The target was a HAD-superfamily hydrolase (subfamily IA, variant 3) from Pseudonocardiaceae.

Target sequence: MYEALVVDYAGVFTEPAIVEVVRAARRSGLRTALLSNADRRPLVPDLFDVVVVSGEVGVAKPNKAVYDLVAERLGTTPDRCVFVDDIARYVRGAAAAGMTGVHHITVESTVDELEILLGRKLSA

Starting binder sequence: MTREDEEEYRESREQKAEAVEALASMGFKARAGAVYRGGEPAIVFRADRPLSPEEREEVRRRYEEAIRRRR

Predicted complex (target, then binder):
């Protein structure tokens, strides 16, 4: 049972198809977060309940503390979060913190994995 | 995408195919995905109907045997 979807910005949310996946996840009842290793918050659509940027909070992926912080701000626990990132090391960090990690390689594979995990249709 | 990431992608495709085959050998139609849980990669799946705990364990056993085999 998952309650939240957490996505990376660069190389993930910057893909238009992933923006639509986040929109669909919200429609299905998931809370959503952006977790970015960056100096400052990016300009993004109003599609996130939580935005965490390493430069603002002083802790970065793959440190366990940043994943714990995201889950806390989402009002849930890591084991109820799915985390998507194109950097395998950051995905492994999320998994070590108790999240389920999806390594983003292609839009098609990510959508398939999310639909399997969440039991929800995330297209159209 | 790094070369390490490309290799993981290729391996995950093979692992997913083996999981679907294991489920098919038990009479299930299924989709499979590769994810990270804890410190290790894992295969997740959805079958066309709910699996009992015994059925889930048998799928895992057949999948692991298939991954171990080379020929």
């Amino acid at each position: 049972m998952y309650e939240a979807l957490v996505v990376d910005y660069a190389g993930v949310f910057t893909e238009p198809a992933i923006v639509e996946v986040v929109r669909a996840a919200r429609r299905s009842g998931l809370r959503t977060a952006l977790l970015s290793n960056a100096d400052r918050r990016p300009l993004v659509p109003d599609l996130f309940d939580v935005v965490v940027v390493s430069g603002e909070v002083g802790v970065a992926k793959p440190n366990k503390a940043v994943y714990d912080l995201v889950a806390e701000r989402l009002g849930t626990t890591p084991d109820r979060c799915v985390f998507v990132d194109d950097i395998a090391r950051y995905v492994r960090g999320a998994a070590a913190a108790g999240m389920t990690g999806v390594h983003h390689i292609t839009v098609e594979s990510t959508v398939d994995e999310l639909e399997i995990l969440l039991g929800r249709k995330l297209s159209a | 995408m790094t070369r390490e990431d490309e290799e993981e992608y290729r391996e995950s495709r093979e692992q997913k195919a083996e999981a679907v085959e294991a489920l098919a050998s038990m009479g299930f139609k299924a989709r499979a995905g590769a994810v990270y849980r804890g410190g290790e990669p894992a295969i997740v799946f959805r079958a066309d109907r709910p699996l009992s705990p015994e059925e889930r364990e048998e799928v895992r056993r057949r999948y692991e045997e298939a991954i171990r085999r080379r020929r």

All structures and binding effects described here were computed, and only experiment could confirm them.

The binder carrying L23N, Y36L and R56A was predicted to underperform the baseline, which was the starting design. The binder's Y36, on its first strand, had rested against the target's V91, R92 and G101 and formed a backbone hydrogen bond with G101. The mutant could not be placed reliably on the target. Since neither L23 nor R56 had made a steady contact, loss of the aromatic ring was the likeliest cause, although those helical replacements could have disturbed the fold.

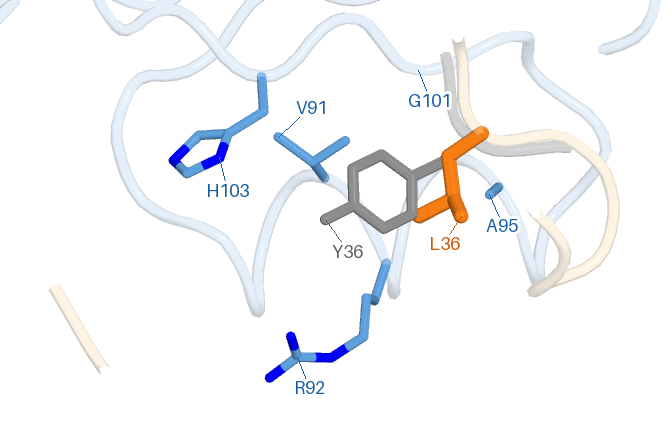
Y36L is shown near target V91, R92 and G101, with the old side chain in gray, the new one in orange and target residues in blue. These views use one predicted model apiece and draw its polar contacts as dashes; the text goes by what most predictions agree on, which may be fewer bonds.

As a result of D5T, Y9Q and R46G, predicted affinity decreased. In the binder's first helix, D5 had lain against target H103 and Y9 against I105, while R46, on the second strand, had hydrogen-bonded to the backbone of target I116 and L117. With all three altered, no dependable binding mode emerged, and the loss could not be assigned to any one.

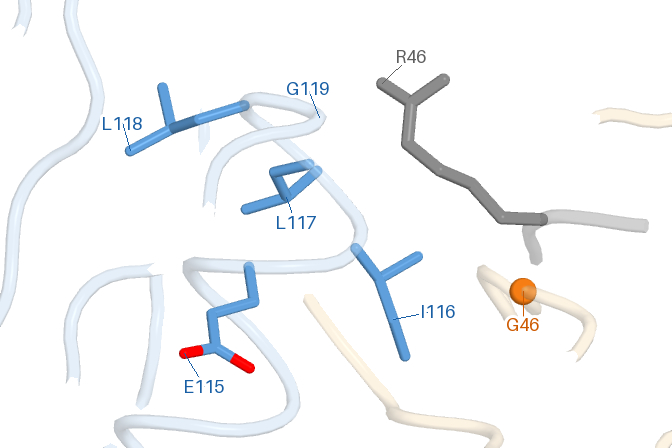
R46G is shown beside target I116, L117 and G119.

When the binder took on R31E, V35L and R46P, the result was a large loss of predicted binding, with no well-defined complex. R31, on the first strand, had formed salt bridges with target D112 and E115, which a glutamate would tend to repel. V35 had fitted against target T100 and L117, and leucine has a different shape. Proline, lacking a backbone NH, can also disrupt a strand.

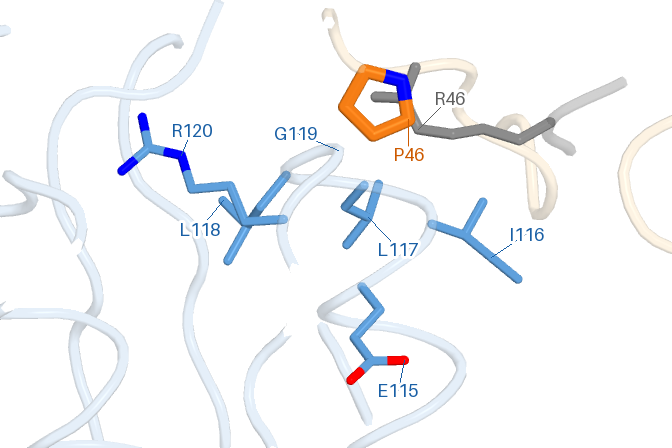
R46P is shown near target I116 and L117, with the mutant laid onto the baseline's pose.

R31Q, Y36M and R46H together yielded a much looser binder in the prediction, and its position on the target was uncertain. The replacements removed the charge that had paired with target D112 and E115, the ring that had covered V91 and R92, and the arginine that had reached the backbone of I116 and L117. Their separate costs were unresolved.

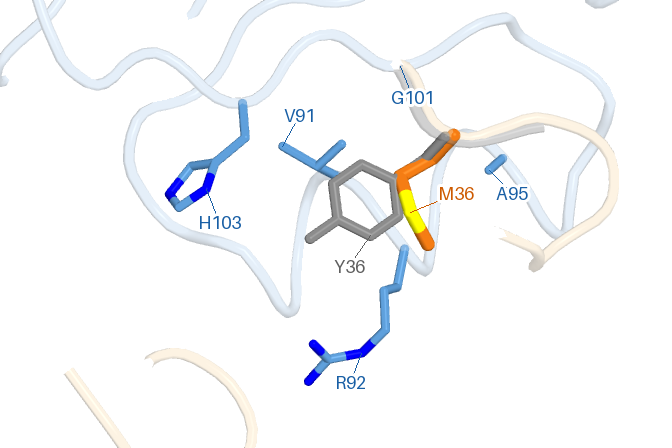
Y36M is shown near target V91, R92 and G101.

Against the target, the Y36F, G38D mutant was predicted to perform better than the baseline, and it became the new baseline. F36 kept all of the tyrosine's contacts with target V91, R92 and G101, suggesting that the hydroxyl was dispensable. In the nearby loop, D38 retained the glycine's backbone hydrogen bond to target A95, and the binder's E8 gained a hydrogen bond to target H103. Neither replacement could be credited alone.

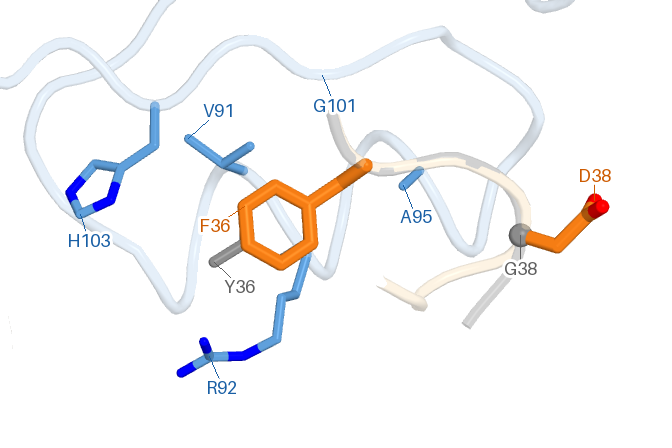
Y36F and G38D are shown with target V91, R92, A95, G101 and H103.

A binder bearing Y9A, A34R and R46H outperformed the baseline in computed binding, and all three replacements were carried forward. A9 still touched target I105, and R34 kept the backbone hydrogen bond to target E113, although its charge came close to that of target R92. H46 only grazed I116, giving up the arginine's hydrogen bonds.

The first helix meanwhile changed partners. Binder E4 met target A88 and formed a salt bridge with R92, and D5 hydrogen-bonded to the A88 backbone. Binder M1 left target I105, E8 lost its bond to H103, and V44 left L117. The smaller residue at position 9 may have let the helix settle differently.

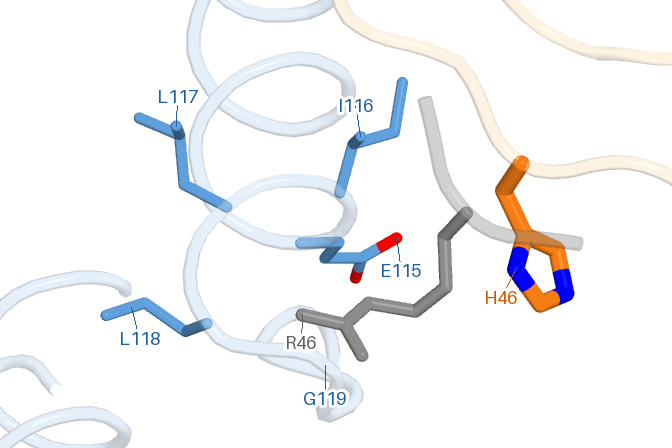
R46H is shown beside target I116 and L117.

With E8D, A9R and F36A, predicted affinity fell sharply. A36 preserved the backbone hydrogen bond to target G101 but no longer reached V91 or R92, so strand pairing apparently did not suffice. The shorter D8 lost the glutamate's contact with target A88 and its salt bridge to R92. R9 still touched target I105, but the links from binder E4 and D5 to the A88 and R92 patch disappeared.

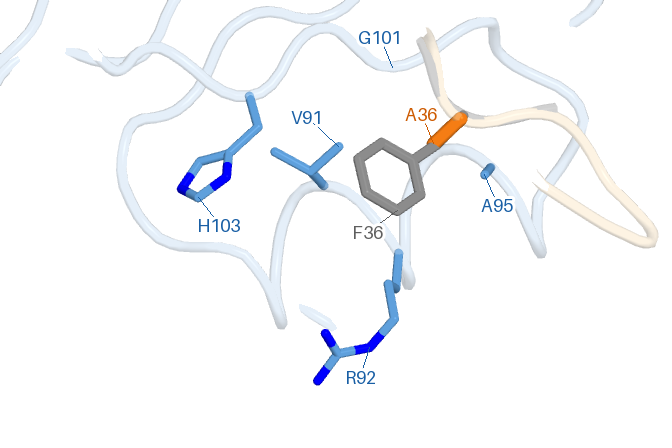
F36A is shown near target V91, R92 and G101.

Introducing E8F and A32V led to a predicted loss of binding. F8 lay against target A88 and H103 but could not form a salt bridge with R92, and V32, like the alanine, hardly reached target I116. Binder R31 gained packing against target D112, whereas E4 left A88 and G39 lost a backbone hydrogen bond to R92. The added nonpolar contact seemed a poor exchange for the charge pair.

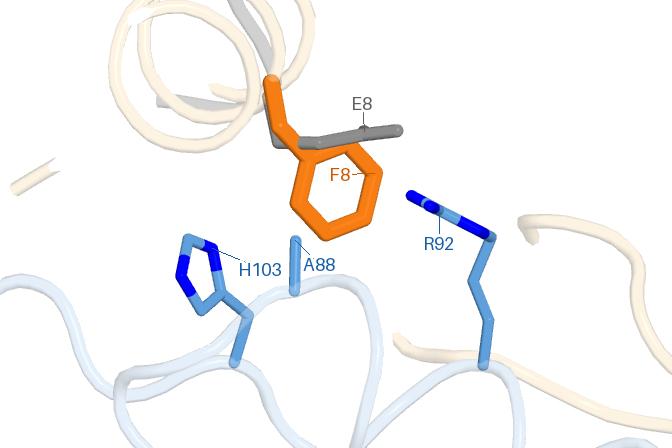
E8F is shown with target A88, R92 and H103.

R31V and R37I, both on the first strand, yielded a binder modelled as tighter, which became the baseline. V31 rested on target D112 without the arginine's salt bridges. I37 gave up a hydrogen bond to target Y2 and only brushed A95 and T100, while binder V35 gained a contact with target E113. These contacts did not readily explain the gain. Because β-branched residues favor strands, a steadier binding strand was one possibility.

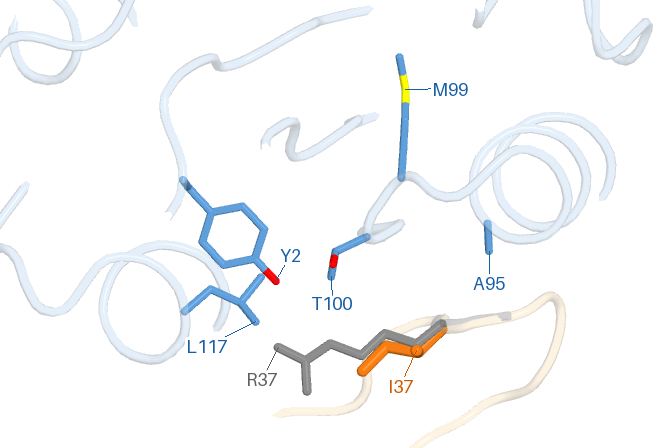
R37I is shown near target Y2, A95 and T100.

The V35G, V44I mutant performed far worse than the baseline in the prediction and found no convincing placement. V35 had nestled among target T100, E113 and L117, and V44, on the second strand, had touched I116. Glycine removes that packing and loosens a strand, so it was a likelier cause than the conservative replacement at position 44.

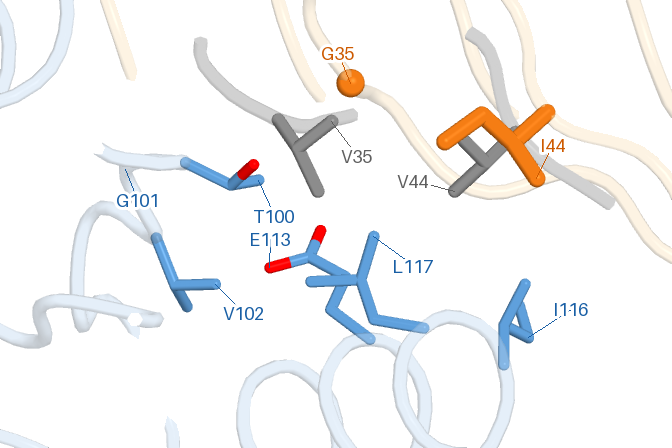
V35G and V44I are shown near target T100, E113, I116 and L117, with the mutant laid onto the baseline's pose.

The binder with K16S and F36A was computed to bind far more weakly than the baseline. Serine could not maintain the salt bridge from K16, in the first helix, to target E113, and alanine again removed the ring from target V91 and R92. This time no reliable complex remained, perhaps because two separate anchors had gone together.

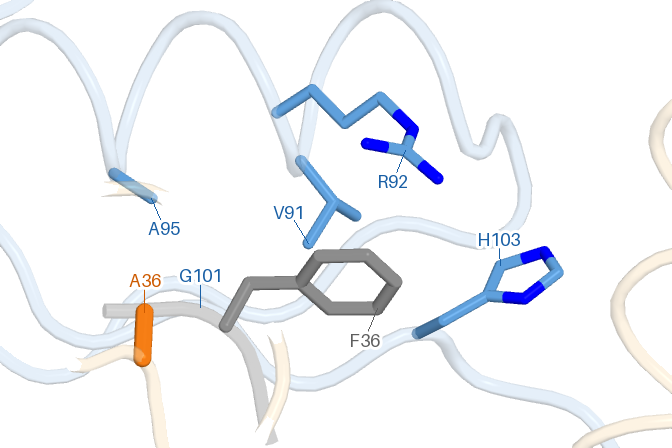
F36A is shown near target V91, R92 and G101, with the mutant laid onto the baseline's pose.

Following I37V and F45R, expected affinity dropped steeply and the binding mode became uncertain. I37 had only skimmed target A95 and T100, as F45 had I116, so lost contacts explained little. Replacing a hydrophobic strand residue with arginine may instead have unsettled the binder's own fold.

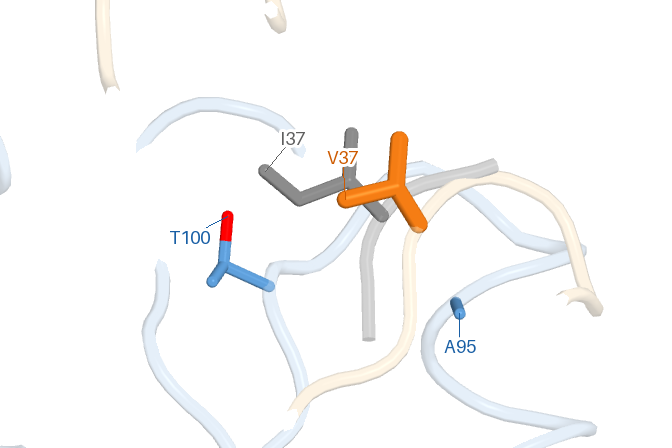
I37V is shown near target A95 and T100.

Adopting E8N and V35H brought a large predicted loss of binding and left the complex poorly defined. Asparagine lacked the charge with which E8 had paired with target R92. Histidine put a larger, polar ring where valine had fitted against target T100, E113 and L117. Like the leucine and glycine mutants, this one was consistent with a need for a compact, β-branched residue at position 35.

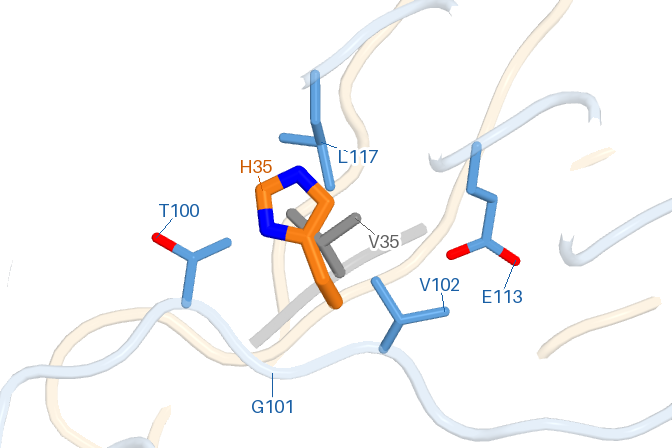
V35H is shown with target T100, E113 and L117.

A32L, F36Q and P41E produced a far looser binder in the model, with no trustworthy placement. A32 had made only marginal contact with target I116, and P41, on the second strand, with R92. The polar glutamine removed the ring from target V91 and R92, the most evident loss, though the other replacements may have strained the fold.

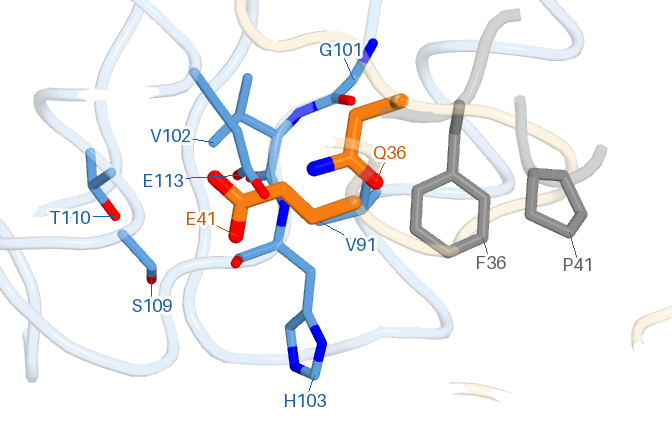
F36Q and P41E are shown with target V91, G101, H103 and E113, with the mutant laid onto the baseline's pose.

The E4I, R34I mutant was predicted to perform about on par with the baseline and was not retained. I34 kept the backbone hydrogen bond to target E113, as alanine and arginine had, which suggested a tolerant position. I4 lost the contact with target A88, and binder D5 let go of A88 and H103. Binder S12, however, hydrogen-bonded to target H103 and touched I105, possibly compensating.

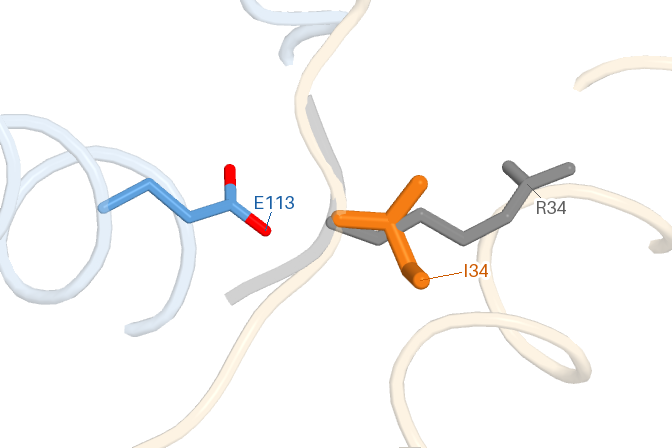
R34I is shown beside target E113.

A binder carrying D5Y, D38F and H46I fell far short of the baseline in predicted binding. Y5 exchanged the aspartate's hydrogen bonds to target A88 and H103 for packing and a hydrogen bond at I105. F38 formed a backbone hydrogen bond with target A95, I46 packed against I116, and binder E8 reached H103. These new contacts did not account for so large a decline, although the bulky tyrosine may have displaced the helix.

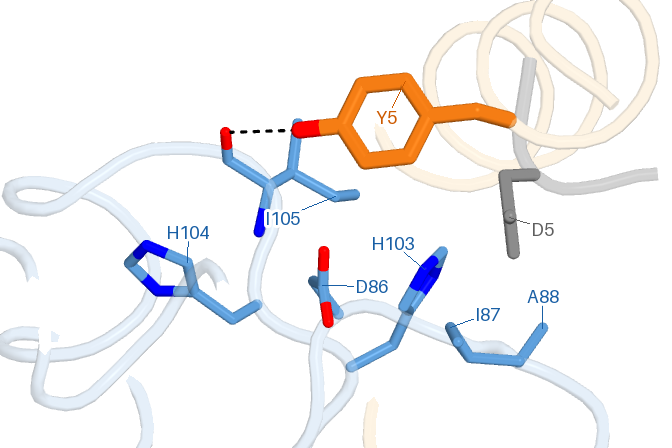
D5Y is shown near target A88, H103 and I105.

As a result of E4K and I37F, computed affinity decreased greatly. K4 lost the glutamate's contact with target A88, and F37, despite its size, touched target A95 and T100 as lightly as isoleucine had. The contacts changed too little to explain the outcome, but repulsion between lysine and target R92 was plausible, since the neutral isoleucine at position 4 had been tolerated.

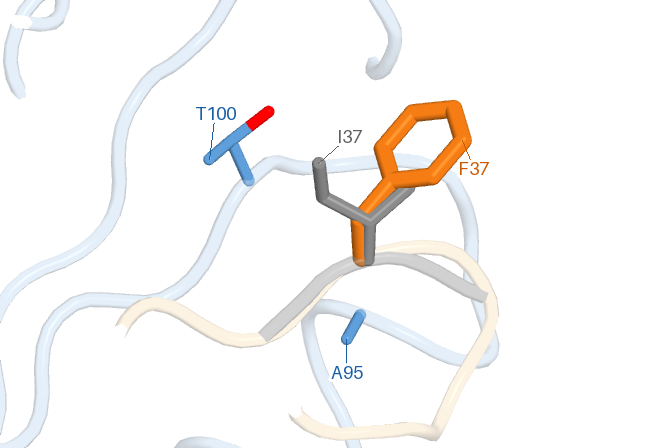
I37F is shown near target A95 and T100.

When the binder received F36N, V44Y and F45M, predicted binding weakened greatly and no credible complex was found. Asparagine could not cover target V91 and R92 as the ring had, tyrosine may have crowded target I116, and methionine replaced a residue that had scarcely touched the target.

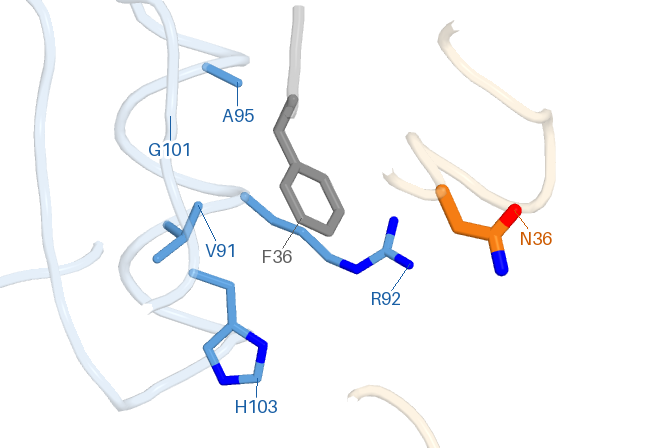
F36N is shown near target V91, R92 and G101, with the mutant laid onto the baseline's pose.

The best design overall combined Y9A, R31V, A34R, Y36F, R37I, G38D and R46H. It was predicted to bind far better than the starting design, through a confidently modelled interface.

Final binder sequence: MTREDEEEARESREQKAEAVEALASMGFKAVAGRVFIDGEPAIVFHADRPLSPEEREEVRRRYEEAIRRRR

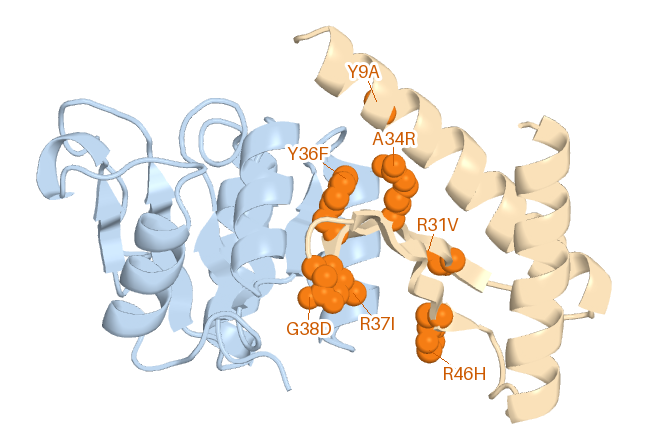
The final complex is shown with the target in pale blue, the binder in pale orange and the side chains that differ from the start as orange spheres.

The predictions favored a binder strand that hydrogen-bonded through its backbone to target G101 and E113. On that strand they favored an aromatic ring at position 36, over target V91 and R92, and valine at 35, against T100 and L117. Position 34 accepted varied side chains, and the β-branched pair V31 and I37 did better than two arginines. On the second strand, V44 supplied the contact with target I116, while the hydrogen bonds of R46 were dispensable.

In the binder's first helix, the favored arrangement had E8 paired with target R92, D5 hydrogen-bonded to A88 and H103, a small residue at position 9 beside I105, and K16 paired with E113. The predictions argued against a nonaromatic residue at 36, replacement of V35 or F45, loss of the glutamate at 8, and a positive charge at 4. Because every mutant combined several replacements, these preferences remained inferences.